Target, the chloroplast GCN5-related N-acetyltransferase 10 (GNAT10) of Arabidopsis thaliana: CASTESLTSLTQNNAAEIELKYLVSQHGWDVRRLNRDDEDEIRRVSLVQAEAFHIPLALFDDFFFMFFQAEVLSALLYKLKNSPPDRYACLVAEQTSETETLSSSSVVGVVDVTAQTESSVLRYFPGVEEYLYVSGLAVSKSQRRKKMASTLLKACDVLCYLWGFKLLALRAYEDDAAARNLYSNAGYSVVETDPLWTSTWIGRKRRVLMSKRFS

Starting design, a helical minibinder of 86 residues: DPEAQALAKEAVRLLSDGEFMEALEKLDEAIKINPENAQVYLRYGLILMMKGRHDEAVRASERAVEVAPTDPLAKYALEGAKENKE

Folding the sequences together gives this model.
């Protein structure tokens, strides 16, 4: 049946198996990497992302939502196709329990993690050459949205460790106290607030750069 | 144009993260480099619609139709923008 190479491969890939299976299971939520070979899951993830950020319109909403979701899907597909697997991950959350926990229809939360080298971040961290950037945190409607979001953020920590990065970074809007509290409780600290003079004017909100370091 | 294309790709990434105003800034830069890309104007108009800036969305959609007059997406986007303005 199985060859020696097959058995050796299984034991040598325990860390890779952790990356392919659940990174974190807590509070009723399981978080894993998006299965890039599962077209239905990719579409479900794009729907979760689009629903989280869509601002409904009075007329023609079906058209504009479909257009927005198509753009979100395009961005996701581009990242999956053009990013090395150890420099980008889309993390997905689904509810723990039941026998069908891996169905693409069960995904209800997502977050992106991307390796970056932007000077706008690195200038605050001498000696750091790259970091993982957390973005696009989106959760479907759920009574346990804060616990789902915290579980997604914990999975970002696990991935940071597995990929060997020492720094996680993200941005939150200055006036979004709920998001800032969520990130602070997850161990992120404020690094810098956008200077008032760099505000682009009316309609652009200031953001706060937050980071989490690992020794 | 590789520079304009890179800006448009960054705008789509920002849009997918819900960072709409930041995406508009990248689209503005992309327009300055290549004013003949209908998709850039459509993305601009979409964001403006979601932010309630209807007059500007109509103008962006009009430019998309002007650049790509046979594109049914551009024509439908313009109609939708005009109807939502009222």
């Amino acid at each position: 049946c199985a060859s020696t190479e097959s058995l050796t491969s299984l034991t040598q890939n325990n860390a890779a198996e952790i990356e392919l299976k659940y990174l974190v299971s807590q509070h009723g939520w399981d978080v894993r990497r998006l299965n890039r070979d599962d077209e239905d899951e990719i579409r479900r993830v794009s729907l979760v992302q689009a629903e989280a950020f869509h601002i409904p319109l009075a007329l023609f909403d079906d058209f504009f939502f479909m257009f927005f979701q198509a753009e979100v899907l395009s961005a996701l597909l581009y990242k999956l196709k053009n990013s090395p697997p150890d420099r980008y991950a889309c993390l997905v959350a689904e509810q723990t329990s039941e026998t069908e926990t891996l169905s693409s229809s069960s995904v209800v939360g997502v977050v992106d993690v991307t390796a970056q080298t932007e000077s706008s971040v690195l200038r605050y961290f001498p000696g750091v050459e790259e970091y993982l950037y957390v973005s696009g945190l989106a959760v479907s409607k759920s009574q346990r949205r804060k616990k789902m979001a915290s579980t997604l953020l914990k999975a970002c920590d696990v991935l940071c460790y597995l990929w060997g990065f020492k720094l996680l970074a993200l941005r939150a809007y200055e006036d979004d106290a709920a998001a800032r509290n969520l990130y602070s409780n997850a161990g992120y600290s404020v690094v810098e607030t956008d200077p008032l003079w760099t505000s682009t004017w009316i309609g652009r909100k200031r953001r706060v750069l937050m980071s989490k370091r690992f020794s | 144009d590789p520079e304009a294309q890179a800006l448009a790709k960054e705008a789509v990434r920002l849009l997918s993260d819900g960072e709409f105003m930041e995406a508009l800034e990248k689209l503005d830069e992309a327009i300055k480099i290549n004013p003949e890309n209908a998709q850039v104007y459509l993305r601009y108009g979409l964001i403006l619609m979601m932010k309630g800036r209807h007059d500007e969305a109509v103008r962006a959609s009009e430019r998309a139709v002007e650049v790509a007059p046979t594109d049914p997406l551009a024509k439908y986007a313009l109609e939708g923008a005009k109807e939502n303005k009222e």

The site on the target includes a hydrophobic stretch formed by Leu59, Phe60, Phe63, Phe64, Phe67 and Phe68, which continues along a helix through Glu71, Ala75 and Tyr78. Nearby strands and loops contribute Ser135, Tyr173, Trp201, Arg204 and Arg207. The binder's first helix lies against target Ala75 and Tyr78, its second faces the two arginines, and its third and fifth cover the phenylalanines. All structures described here, and all gains, losses and ties in binding, are computed rather than measured.

With Glu25Leu, the binder is predicted to hold the target far less firmly than the starting design does. Glu25, in the second helix, lies against target Arg204 and forms a salt bridge with it. Leucine cannot pair with that charge, which may explain why the variant has no reliably modelled bound arrangement. The starting design remains the incumbent, the best so far and the one on which the next substitutions are made.

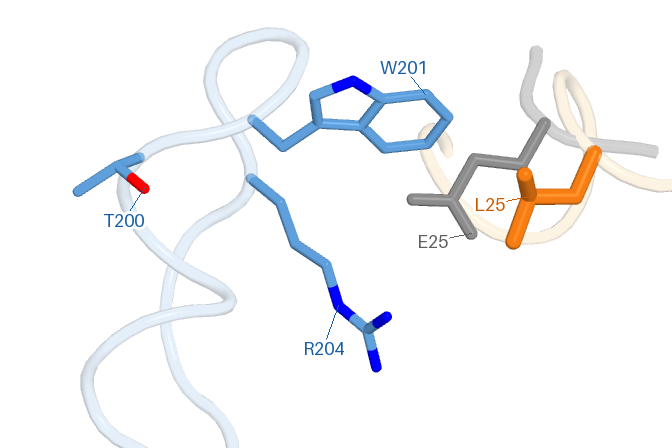
Glu25Leu beside target Trp201 and Arg204, with the old side chain in gray, the new one in orange and target residues in blue. Each close-up shows one of several predicted models, with close polar atoms joined by dashes; the description keeps to bonds found in a majority of the models.

The Lys9Tyr and Gly18Trp variant's predicted grip is much looser than before. In the incumbent, Lys9 rests on target Tyr78, while Gly18, in the loop after the first helix, grazes target Phe53 and Tyr173. Tryptophan may be too large for that turn, but the variant cannot be placed with confidence and the two effects cannot be separated. Neither substitution is kept.

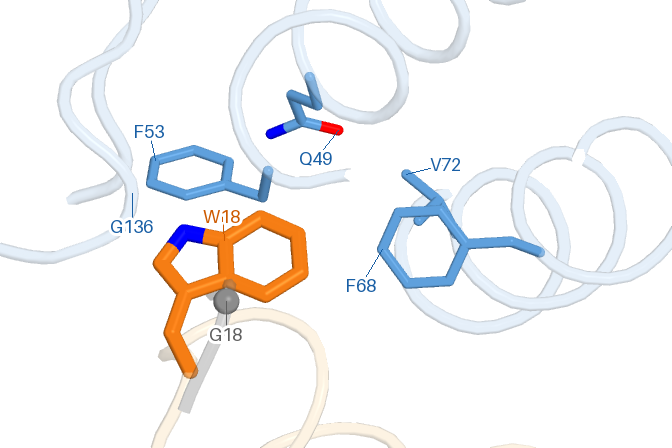
Gly18Trp with target Phe53, Phe68 and Val72.

For Lys51His, predicted affinity is severely compromised. Lys51, in the third helix, makes only glancing contact with target Ile55. So small a contact does not explain why the modelled complex becomes uncertain, and the lysine stays.

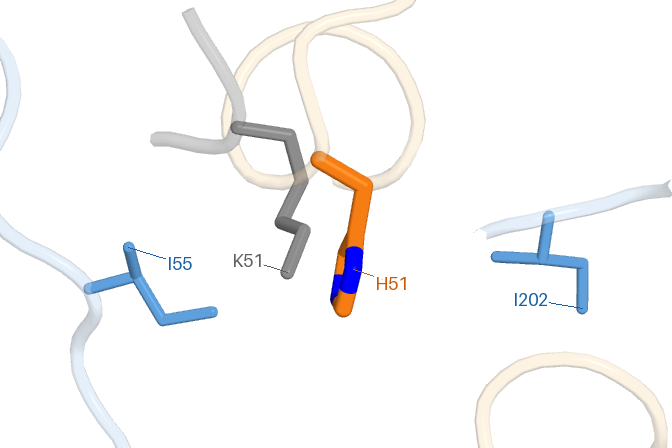
Lys51His near target Ile55 and Ile202.

With Lys9Met and Glu83Tyr, the binder is expected to hold the target about as firmly as before. Methionine takes over the contact with target Tyr78, and tyrosine, in the fifth helix, takes over that with target Phe60. Contacts appear elsewhere, including binder Leu73 with target Phe67, but bring no net advantage. The incumbent is unchanged.

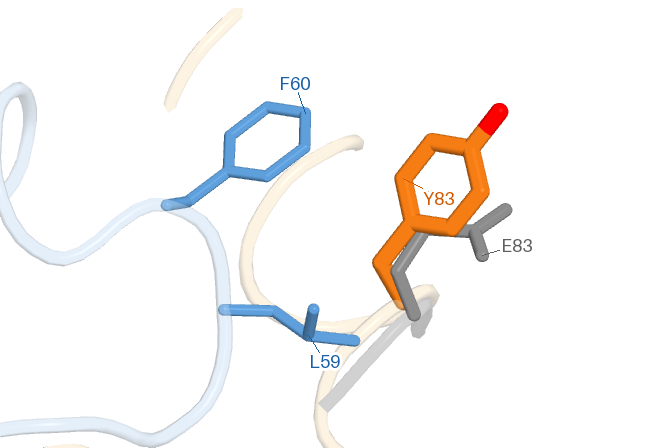
Glu83Tyr beside target Leu59 and Phe60.

The Lys9Trp and Ser61Phe variant's computed grip is far tighter. Trp9 still lies on target Tyr78, now offering it a broad aromatic face. In the fourth helix, Ser61 has no lasting contact, whereas Phe61 reaches target Phe64. Binder Leu73 and Ala77 also gain contacts with target Phe67 and Phe64, respectively. Fuller burial of aromatic surface is a plausible cause, although either substitution could account for most of the gain. This design becomes the incumbent.

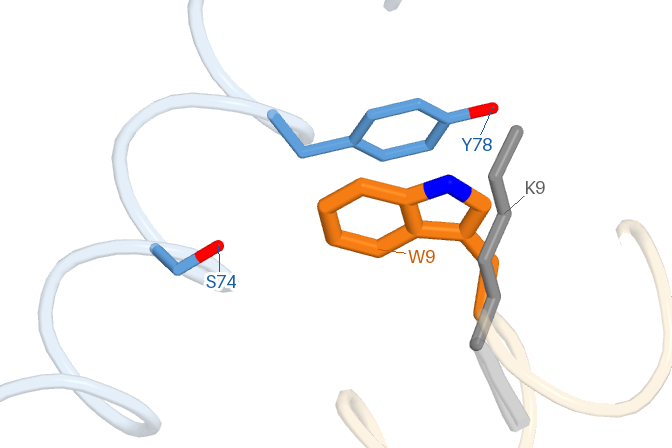
Lys9Trp with target Ser74 and Tyr78.

For Val12Met, Asp28Met and Leu73Ile together, modelled affinity is compromised. Position 12 trades target Ala75 for Tyr78, position 28 loses its faint contact with target Trp201, and Ile73 only brushes target Phe63 and Phe67, against which leucine sits closely. Binder Leu15 and Ser16 also leave target Phe68 and Val72 for Ala75. A shifted first helix and poorer packing by the beta-branched isoleucine may both contribute. All three substitutions are set aside.

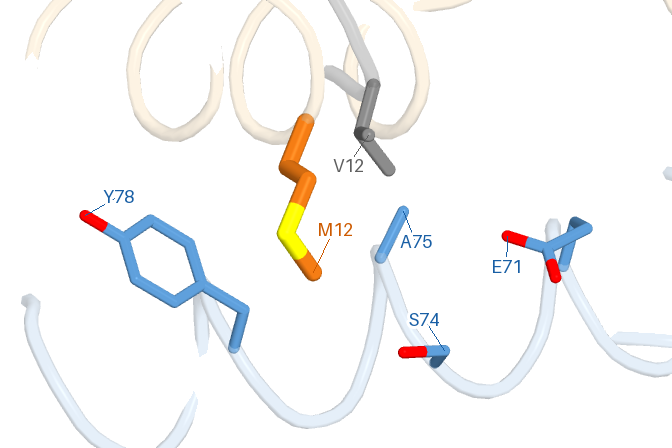
Val12Met among target Glu71, Ser74, Ala75 and Tyr78.

With Leu73Tyr alone, the binder is predicted to hold the target about as firmly as the incumbent does. Tyrosine covers target Phe63 and Phe67 just as leucine does, while contacts elsewhere are both gained and lost. The position appears to accept a larger side chain without profiting from it, and Leu73 is retained.

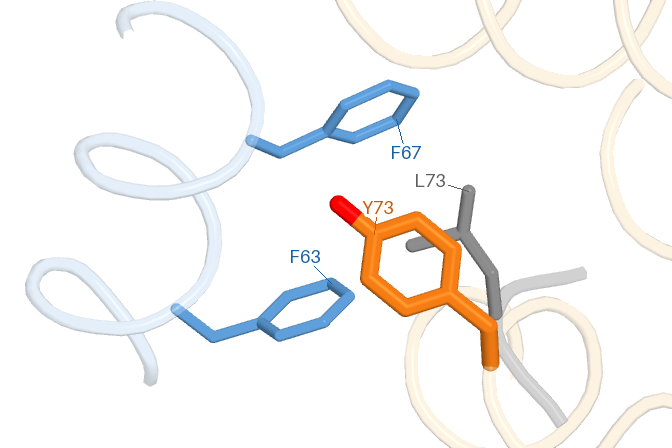
Leu73Tyr against target Phe63 and Phe67.

The design combining Glu10Arg, Val12Met and Gly80Asp has a much looser predicted grip. In the incumbent, Glu10 has no regular partner, Val12 meets target Ala75, and Gly80 lies just within reach of target Phe60 and Phe64. The variant yields no dependable complex to inspect. Placing a carboxylate among phenylalanines is probably costly, though the other substitutions may share the blame. None is carried forward.

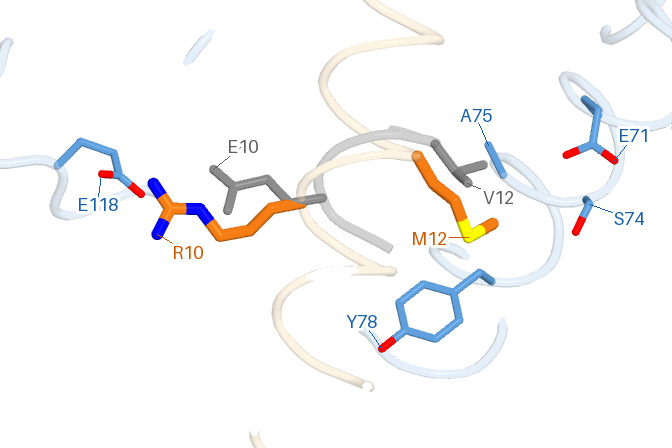
Val12Met and Glu10Arg with target Glu71, Ala75, Tyr78 and Glu118.

For Val12Leu, Gly80Ile and Asn84Leu, computed affinity is improved. Leu12 keeps the contact with target Ala75 and adds Glu71 and Ser74. Where glycine offers almost nothing, Ile80 settles against target Phe60, Phe63 and Phe64. Leu84 gives up asparagine's hydrogen bond to the backbone of target Leu59, but touches both that residue and Phe60. The added nonpolar contact seems to outweigh the lost hydrogen bonding, and the three substitutions enter the incumbent as a group.

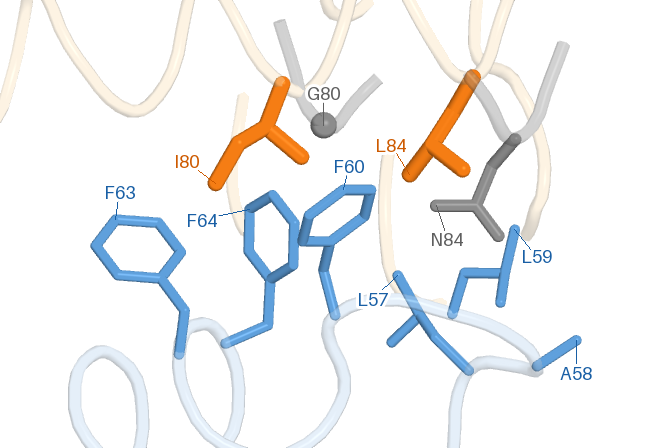
Asn84Leu and Gly80Ile with target Leu59, Phe60, Phe63 and Phe64.

With Glu25Tyr, the binder is expected to hold the target less firmly. Tyrosine preserves the contact that glutamate now makes with target Ile202, but forfeits the salt bridge to Arg204. Both uncharged replacements, leucine and tyrosine, do harm on their own, which suggests that the charge matters here. Glu25 stays.

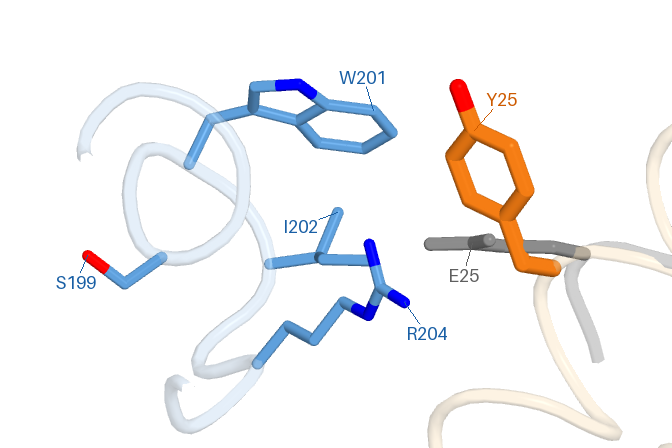
Glu25Tyr beside target Trp201, Ile202 and Arg204.

The Gly18Val variant's modelled grip is far looser than before, and its position on the target is uncertain. Glycine's marginal contacts with target Phe53 and Tyr173 seem too slight to account for this. More likely the loop needs glycine's small size or unusual backbone freedom, a reading that also fits the earlier design containing Gly18Trp. The incumbent stands.

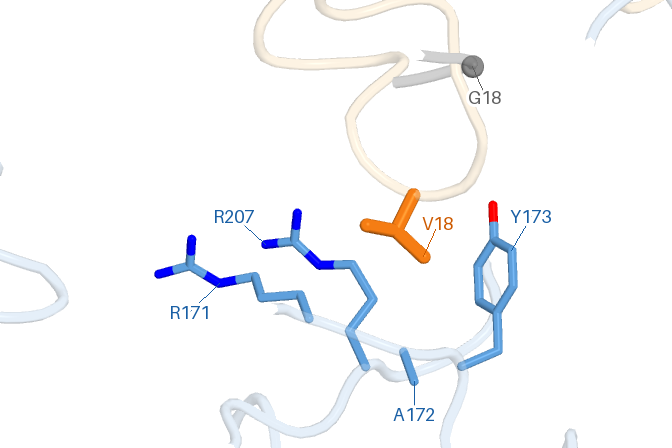
Gly18Val near target Arg171, Tyr173 and Arg207, with the old binder laid onto the new pose.

For Asp17Glu and Met21Trp, predicted affinity is slightly improved. At the end of the first helix, the longer Glu17 forms a salt bridge with target Lys79 and keeps the hydrogen bond to Ser135, although it remains near the like charge of target Asp112. Trp21 retains methionine's contact with target Arg204 and extends onto Trp201 and Gly203. Binder Leu24 and Tyr44 now meet target Trp201 too. Either substitution may supply the small gain, and both join the incumbent.

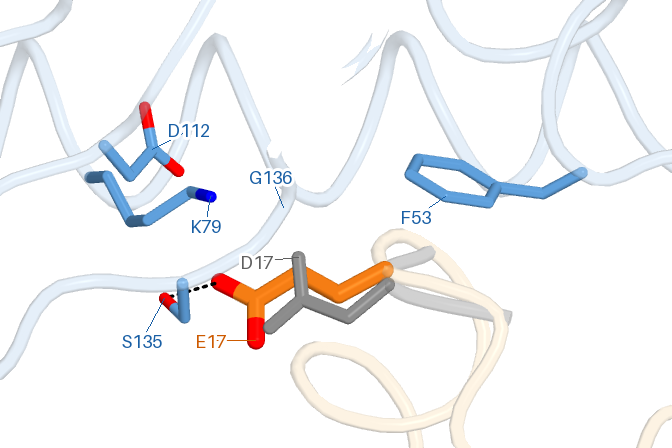
Asp17Glu with target Lys79, Asp112, Ser135 and Gly136.

With Ser16Met and Leu42Trp, the binder is computed to hold the target much less firmly. Ser16 already sits against target Val72, and Leu42, in the third helix, against target Phe67. Enlarging side chains that are already in contact may crowd the interface, but without a trustworthy model of the complex neither can be singled out. Both substitutions are dropped.

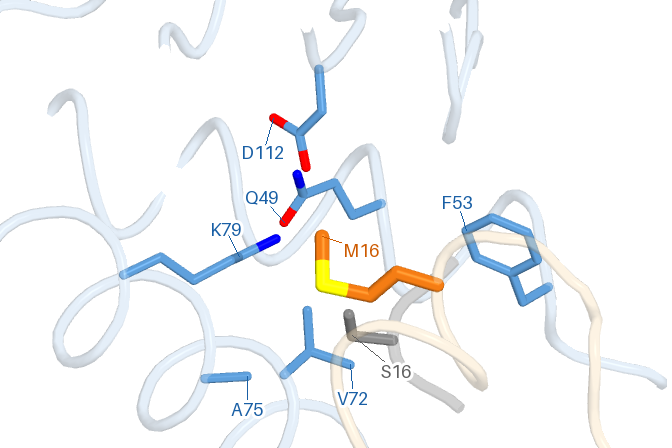
Ser16Met among target Phe53, Val72, Ala75 and Lys79.

The Glu17Asp and Leu24Asp variant's predicted grip is far looser, with no well-defined binding mode. The first substitution shortens the side chain that reaches target Lys79, and the second puts a charge where leucine rests on target Trp201. Because earlier incumbents tolerate Asp17, Leu24Asp is the likelier cause, though it is not tested alone. Neither is kept.

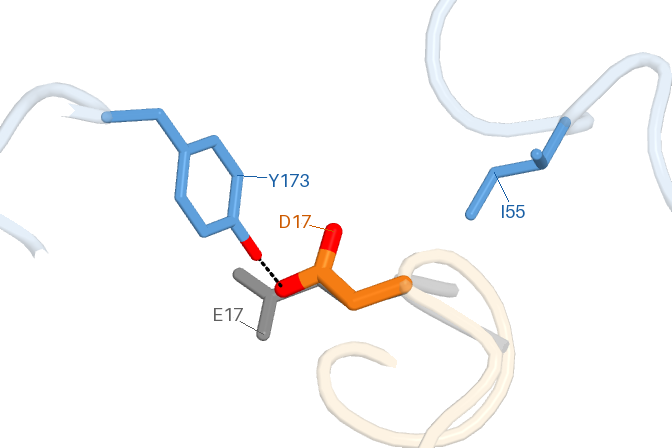
Glu17Asp with target Ile55 and Tyr173, the old binder superimposed on the new pose.

The best design overall therefore carries Lys9Trp, Val12Leu, Asp17Glu, Met21Trp, Ser61Phe, Gly80Ile and Asn84Leu. Its interface is modelled with confidence, and it is predicted to bind far better than the starting design.

Final sequence: DPEAQALAWEALRLLSEGEFWEALEKLDEAIKINPENAQVYLRYGLILMMKGRHDEAVRAFERAVEVAPTDPLAKYALEIAKELKE

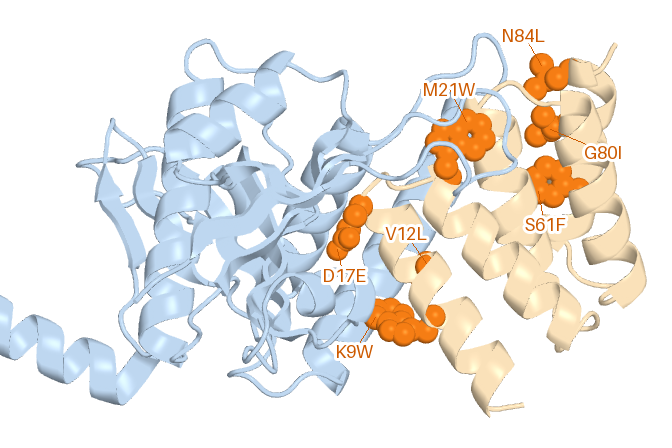
The whole final complex, with the target in pale blue, the binder in pale orange and side chains that differ from the start as orange spheres.

The predictions favor a binder that covers the target's phenylalanine-rich stretch with nonpolar side chains: Phe61, Ile80 and Leu84, alongside Phe20, Leu42, Leu46 and either leucine or tyrosine at position 73. They also favor binder Trp9 and Leu12 along the target helix bearing Ala75 and Tyr78, and binder Trp21 and Leu24 against target Trp201, although most of these preferences rest on grouped substitutions. Acidic side chains suit the target's positive charges, with binder Glu17 facing Lys79 and binder Glu19, Glu22 and Glu25 facing the Arg204 and Arg207 pair.

Single substitutions argue against removing the charge at binder position 25, enlarging Gly18 or putting histidine in place of Lys51. Less directly, the predictions disfavor aspartate at the nonpolar positions 24 and 80, methionine at 12, isoleucine at 73, and added bulk at 16 and 42 together.